# Side-chain requirements of a nanobody against RNA polymerase subunit sigma-54

A glutamate stands out among the glycines and aliphatic residues of the strands at this binding site. The target is RNA polymerase subunit sigma-54 from the Bacteroidota/Chlorobiota group, possibly a single domain of it, and the binder is a 121-residue nanobody.

Target sequence: MSRLRLLVFLLVSLLWLQEAPAQPAGRTLGVGGQVGAPAGVTFKLYRPGTSPLPGYRPDALSVLASWDLGDAFHLHAHLVRERPIPDSPLNYYLGPGAVLGIEGDGLGLGVGGLFGVNFFRERFEVFLELAPRLNLLPATRGHLDAGVGLRYYL

Starting nanobody: QVQLVESGGGSVQAGGSLRLSCAASGVTPSTPRMGWFRQAPGKQREFVAAISLEFGITYYADSVKGRFTITRDNAKNTMYLQMDSLKPEDTAVYYCNALELSGFSSAEQYWGQGTQVTVSS

Predicted starting complex, target first:
């Protein structure tokens, strides 16, 4: 490794040590995976212009795409507010959302909420989520989604 | 583990009705569908009906559409197959089935022991 590459690496590393973020500073999009019920690919998009100042409430869009062997595709989307847990490296988030299901020739629709707890380390987020919902189409039915996962912020 | 127990089979005259039940235990949120298959003597097992556990969407084979109705009672973890206007060709062993997803690309099927349905002319 050249001396210039080593110097740049050390300088970049030192800049990262200057921050102890509860959320990824300047990085608005996380991509990752979830296991549980359901399992799938997840995205989390923090809005531009969010200030790290105490007392503000961050807004994020949380998306989860899941599928089962090509017969069913489910898309979950929630608009969440995220707050630090006092005296803890953890945050919690909650907000309303919806689920769309495409299953063969059938269409399903549900509405509900998402509650999550997360932990950030550098560009990584580890999370646990619970998402109760009420399916409205084709028939009214309660359902609970839950999972754990990891996101990487770009 | 998913465990499935069928009941409600028996003998009936053509044009009659039967209601099959499948009691399920060990069903997880990763069980997207449950359903019924049947196997007549000397024939391959064939699909009859299924119900999505997440949205309650129902699926029927063409041979039973309009005559059979699948339902599920979430509180009892029990699936039902109402079979009306039965024909002698509906005579078979009926199996309860559950699909369990494991990871992104793997699935396992669980089967009951079967219940005999006999339709006499």
């Amino acid at each position: 490794m050249s001396r210039l590459r080593l110097l740049v690496f050390l300088l970049v590393s030192l800049l990262w040590l200057q921050e102890a973020p509860a959320q990824p500073a300047g990085r608005t999009l996380g991509v990752g995976g979830q296991v549980g019920a359901p399992a799938g690919v997840t995205f989390k998009l923090y809005r531009p212009g969010t200030s790290p100042l105490p007392g503000y409430r961050p807004d994020a869009l949380s998306v989860l795409a899941s599928w089962d062997l090509g017969d069913a595709f489910h898309l979950h989307a929630h608009l969440v507010r995220e707050r630090p847990i006092p005296d803890s490296p953890l945050n919690y988030y909650l907000g309303p959302g919806a689920v769309l299901g495409i299953e063969g020739d059938g269409l399903g629709l549900g509405v509900g909420g998402l509650f999550g707890v997360n932990f950030f380390r550098e560009r990584f987020e580890v999370f646990l989520e619970l998402a109760p919902r009420l399916n409205l189409l084709p028939a009214t039915r309660g359902h609970l989604d839950a999972g754990v996962g990891l996101r990487y912020y770009l | 583990q998913v465990q499935l127990v069928e009941s409600g089979g028996g003998s009936v005259q053509a044009g009659g009705s039967l209601r099959l039940s499948c009691a399920a235990s060990g069903v997880t949120p990763s069980t997207p569908r449950m359903g019924w298959f049947r196997q007549a003597p000397g024939k391959q097992r064939e699909f009859v009906a299924a119900i999505s556990l997440e949205f309650g969407i129902t699926y029927y084979a063409d041979s039973v559409k309009g005559r059979f109705t699948i339902t599920r009672d979430n509180a009892k973890n029990t699936m039902y197959l109402q079979m009306d206007s039965l024909k002698p060709e509906d005579t078979a062993v009926y199996y309860c089935n559950a699909l369990e997803l494991s990871g992104f690309s793997s699935a396992e099927q669980y089967w009951g022991q079967g219940t005999q349905v006999t339709v006499s002319s």

All structures and outcomes here come from computation, and none from an assay. Residues are numbered sequentially along each chain, not by an antibody scheme. Each variant is built on, and compared with, the best design so far, called the incumbent.

## Ser30Gln + Arg33Pro + Phe55Asn

In the binder's CDR1, Ser30 grazes target Gly36 and Ala37, and Arg33 forms salt bridges with target Asp68 and Asp71. In CDR2, Phe55 lies against target His74, Val99, Gly101, Gly108, Leu109 and Asn135. Introduced together, the mutations are predicted to impair binding.

The variant cannot be placed reliably on the target. Losing either the charge or the aromatic ring could be responsible, but the effects cannot be separated.

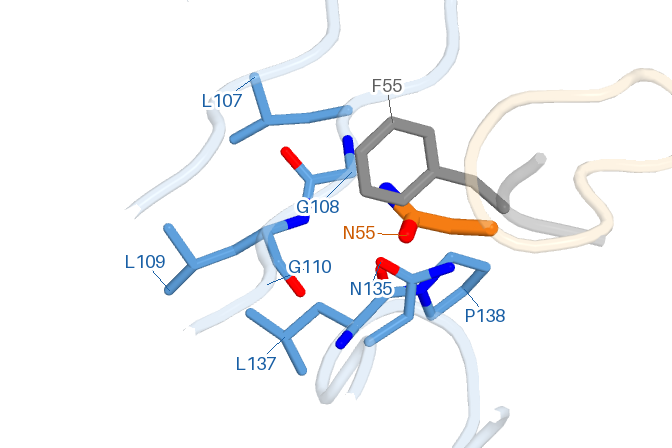
Phe55Asn, laid onto the earlier design's pose near target Gly108, Leu109 and Asn135, with the old side chain gray, the new one orange and target residues blue. Each close-up shows one of several predicted models, with close polar atoms joined by dashes; the text goes by what most predictions agree on, which may be fewer bonds.

## Glu54Leu

Binder Glu54 forms a salt bridge with target Arg133 and a hydrogen bond with His74, although the target's acidic Glu103 and Asp145 are close. The computed annotation for leucine is affinity-reducing.

No dependable pose emerges. The glutamate's polar partners probably outweigh the nearby repulsion, and a leucine side chain cannot hydrogen-bond to either.

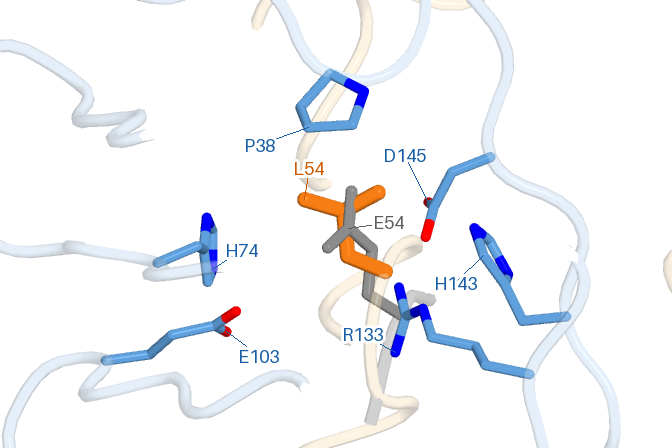
Glu54Leu among target His74, Glu103, Arg133, His143 and Asp145.

## Leu53Asp

Leu53, in CDR2, only brushes target Arg141 and His143. Aspartate here is predicted to weaken binding.

The complex is too uncertain for contacts to explain the loss. A nearby arginine is evidently no guarantee that an acid will help.

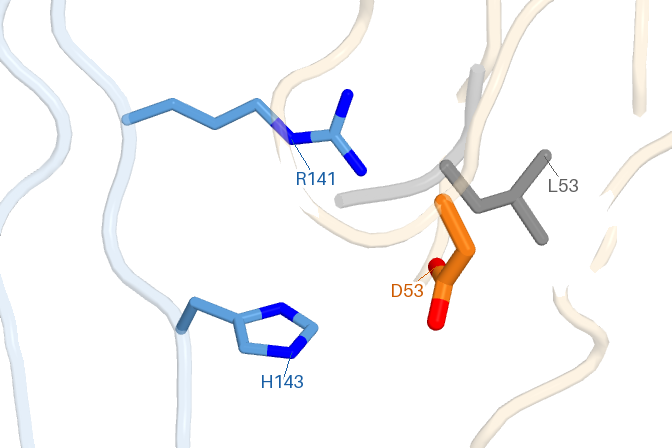
Leu53Asp beside target Arg141 and His143.

## Gly56Asp

Gly56, in the same loop, makes marginal contact with target Pro138 and Arg141. With aspartate, the binder is expected to grip more tightly than the incumbent, and the mutation is carried forward.

Asp56 rests against Arg141 and forms a salt bridge with it, while binder Arg72 also comes to pack on that residue. The acid probably helps by complementing a target charge that lies close to the binder's own arginine.

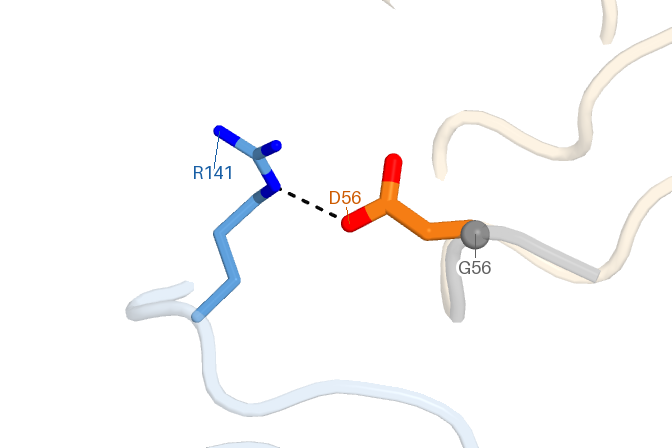
Gly56Asp beside target Arg141.

## Pro32Arg

Pro32, in CDR1, lightly touches target Asp68. Introducing arginine improves predicted binding, and this variant becomes the incumbent.

Arg32 forms a salt bridge with Asp68 and leans on target Leu69. Binder Arg33 gives up its own bridge to Asp68, but it and Leu101 gain contact with Leu69. Fuller packing around that leucine may explain the gain.

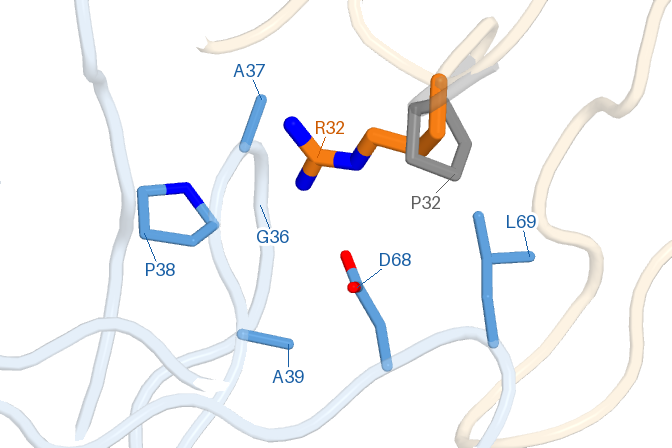
Pro32Arg with target Asp68, Leu69 and the stretch from Gly36 to Ala39.

## Arg33Gln

Binder Arg33 now contacts target Leu69 and pairs with target Asp71. Glutamine is classed as affinity-reducing in the prediction.

Gln33 holds no lasting contact, and binder Arg32 and Leu101 also lose Leu69. The shorter, neutral side chain seems to lack both the reach and the charge suited to this patch.

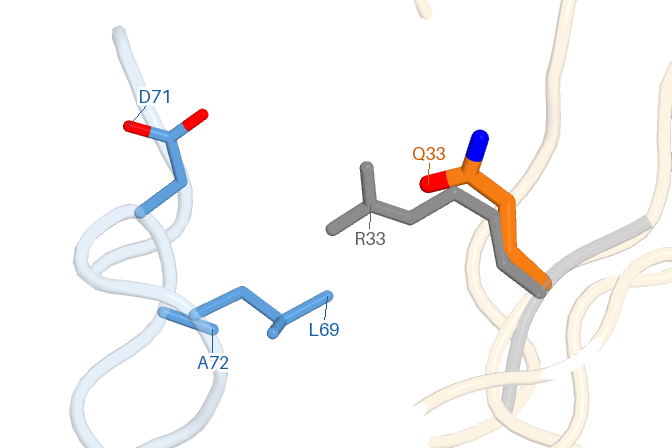
Arg33Gln near target Leu69, Asp71 and Ala72.

## Pro29Leu + Ser105Gly + Ser106Ala

Pro29 in CDR1 sits against target Ala37, whereas the two CDR3 serines have no persistent target partner. The combination is predicted to strengthen binding, and all three mutations are kept.

Leu29 reaches target Leu144, while Gly105 and Ala106 remain unengaged. Backbone hydrogen bonds appear from binder Leu53, Glu54 and Gly103 to target His143, Arg133 and Gly36, respectively. New hydrophobic packing and an altered CDR3 conformation are both plausible causes, so no single mutation can be credited.

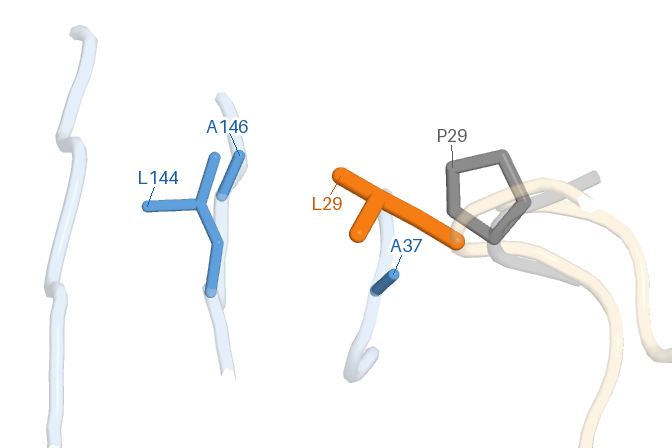
Pro29Leu with target Ala37, Leu144 and Ala146.

## Arg32Thr

Binder Arg32 bridges to target Asp68 and lies along Leu69. Once it becomes threonine, the modelled grip is looser than the incumbent's.

Thr32 finds no stable partner, and binder Arg33, Leu99 and Leu101 all lose Leu69. Together with the earlier proline, this suggests that a long cationic side chain supports the whole cluster.

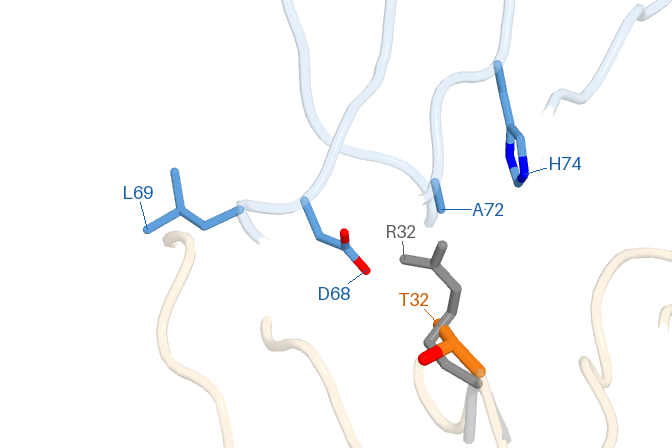
Arg32Thr near target Asp68, Leu69, Ala72 and His74.

## Leu99His

Leu99, in CDR3, also packs against target Leu69. Histidine at this position impairs computed binding.

His99 keeps that contact, but binder Arg32 trades Leu69 for target Ala37 and Pro38, and binder Glu54 loses its salt bridge to Arg133 and hydrogen bond to His143. A polar ring may fit the cluster less well and shift its neighbours.

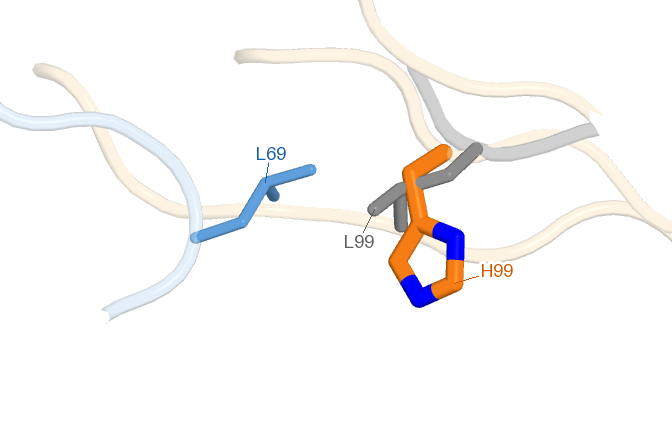
Leu99His beside target Leu69.

## Leu29Phe

Binder Leu29 rests on target Leu144. Phenylalanine is annotated as reducing predicted affinity.

The ring lies on target Gly36 and Ala37 instead. Hydrogen bonds from binder Gly103 to Gly36 and from framework Asn74 to target Arg141 disappear. The bulkier residue apparently cannot take leucine's place and disturbs the adjacent backbone pairing.

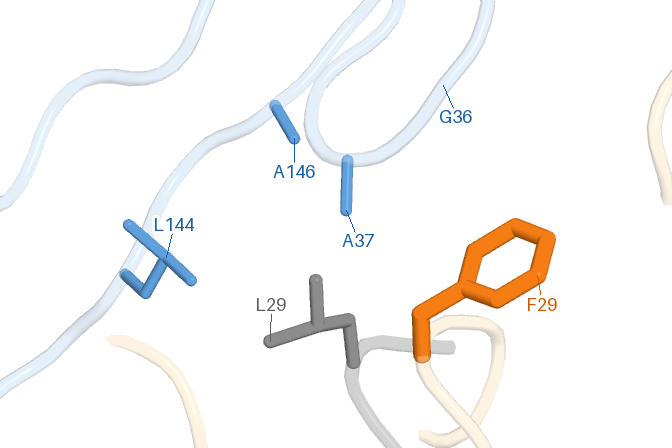
Leu29Phe with target Gly36, Ala37, Leu144 and Ala146.

## Ser52Ala

Ser52, in CDR2, hydrogen-bonds to target Glu103. Alanine is predicted to weaken binding greatly.

Without the hydroxyl, the residue scarcely meets Glu103. Binder Leu53 loses its backbone bond to target His143, while Glu54 loses its salt bridge to target Arg133 and sits near the acidic Asp68 and Glu103. The serine probably holds the loop in register.

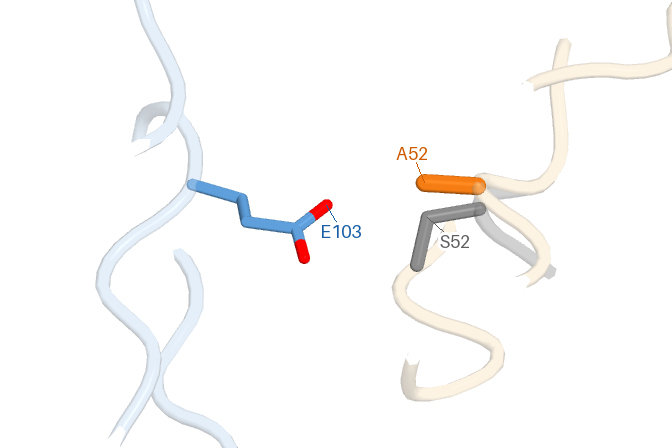
Ser52Ala beside target Glu103.

## Gly103Arg

Gly103, in CDR3, shares a main-chain hydrogen bond with target Gly36. With arginine there, the binder is expected to hold the target more loosely than the incumbent does.

Arg103 makes no sustained contact, and binder Leu101 and Phe104 lose target Leu69 and Val35, respectively. A large charged side chain may displace this part of CDR3.

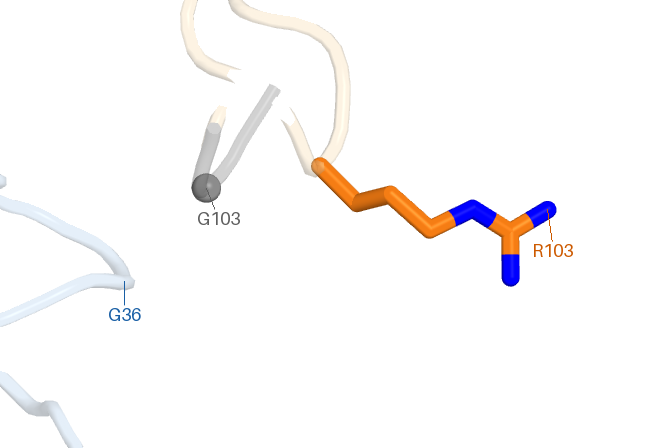
Gly103Arg beside target Gly36.

## Phe55Leu

Binder Phe55 covers the target surface around Gly101 and Gly108, now including Arg133. Introducing leucine severely impairs predicted binding.

Leu55 retains target His74, Gly101, Gly108 and Asn135 but misses Val99, Leu109 and Arg133, and the salt bridge from binder Glu54 is lost. Glycines in strands leave an open surface, which a flat ring probably covers better than a branched chain.

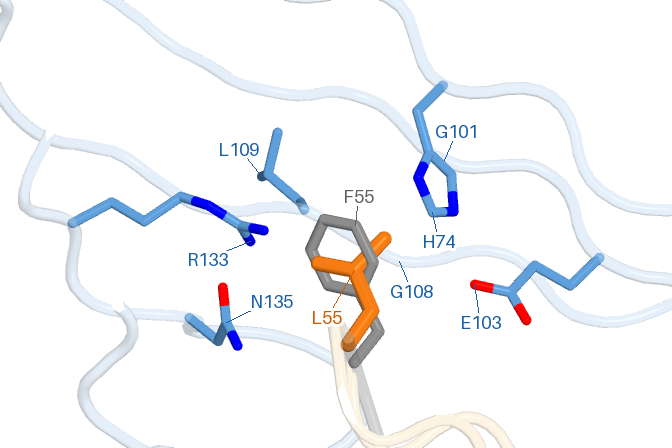
Phe55Leu among target His74, Gly101, Gly108, Leu109, Arg133 and Asn135.

## Phe55Trp

The same phenylalanine, whose partners include target His74, is exchanged for a larger aromatic residue. The computed annotation is affinity-reducing, though less so than for leucine.

Trp55 keeps most of the packing but loses His74, and backbone bonds from binder Leu53 and Glu54 to target His143 and Arg133 break. Aromatic character appears to suit the surface, but the indole may crowd the loop.

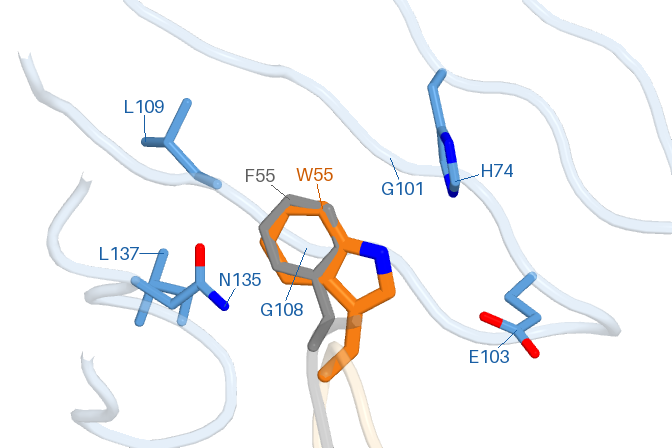
Phe55Trp among target His74, Gly101, Gly108, Leu109 and Asn135.

## Leu53Ile + Ile57Pro + Leu99Ile

Binder Leu53 makes a backbone bond to target His143, Ile57 lies against target Glu103, Gly106, Leu107 and Pro138, and Leu99 touches target Leu69. Together the mutations are predicted to weaken binding sharply.

No trustworthy pose results. Proline removes a backbone amide hydrogen and could distort CDR2, but either isoleucine may also contribute.

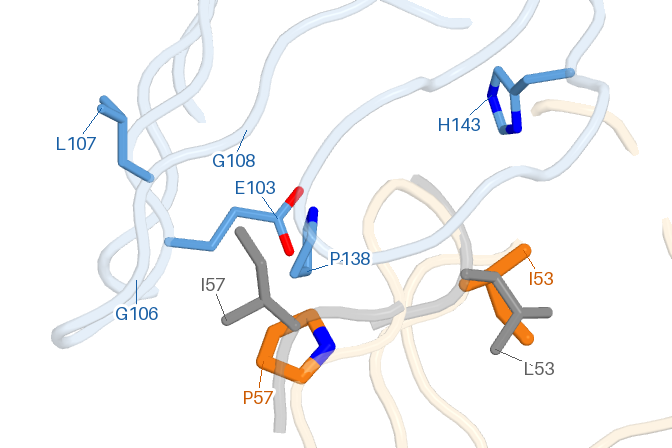
Ile57Pro and Leu53Ile with target Glu103, Gly106, Leu107, Pro138 and His143.

## Gly103Ser

Binder Gly103, paired with the backbone of target Gly36, receives a small polar side chain. The modelled grip is about as tight as that of the incumbent, which is retained.

Ser103 packs against target Val35 in place of the Gly36 bond. One contact may offset the other, suggesting room for a small residue.

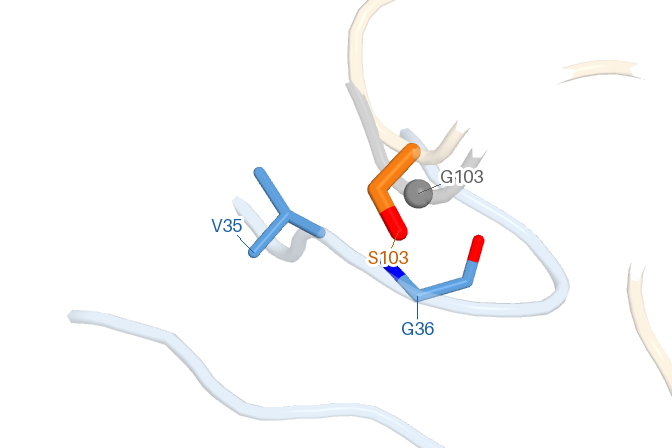
Gly103Ser beside target Val35 and Gly36.

## Pro29Leu + Pro32Arg + Gly56Asp + Ser105Gly + Ser106Ala

The best design overall carries these five mutations. It is predicted to bind far better than the starting nanobody, and its interface is modelled with confidence.

Final nanobody: QVQLVESGGGSVQAGGSLRLSCAASGVTLSTRRMGWFRQAPGKQREFVAAISLEFDITYYADSVKGRFTITRDNAKNTMYLQMDSLKPEDTAVYYCNALELSGFGAAEQYWGQGTQVTVSS

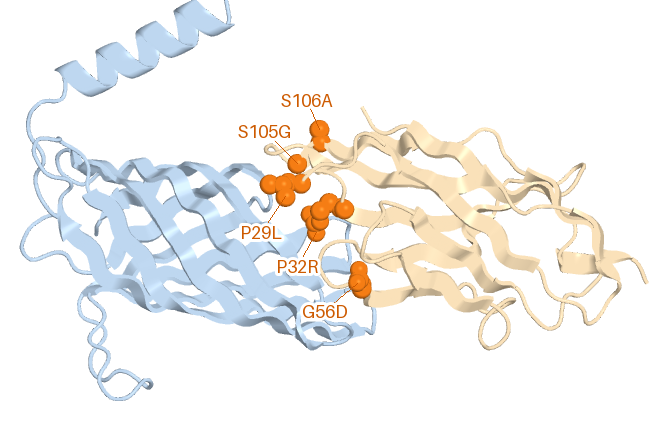
The final complex, with the target pale blue, the binder pale orange and side chains that differ from the start as orange spheres.

## What the target asks of a binder

The predictions favor an interface centred on CDR2, with a hydroxyl at binder position 52 for target Glu103 and phenylalanine at 55 over the strand glycines. Acids at 54 and 56 meet target Arg133 and Arg141. Binder Ile57 and Tyr59 also contact Glu103, although neither is tested alone.

Around target Asp68, Leu69 and Asp71, the favored binder residues are arginines at 32 and 33, supported by leucine at 99. Leucine is preferred to phenylalanine at 29, where it reaches target Leu144, and position 103 does best when small.

The predictions most strongly disfavor losing the Ser52 hydroxyl or the Phe55 ring, along with the combination containing proline at 57. They also argue against tryptophan at 55, aspartate at 53, leucine at 54, histidine at 99, arginine at 103, and shorter neutral replacements for the CDR1 arginines.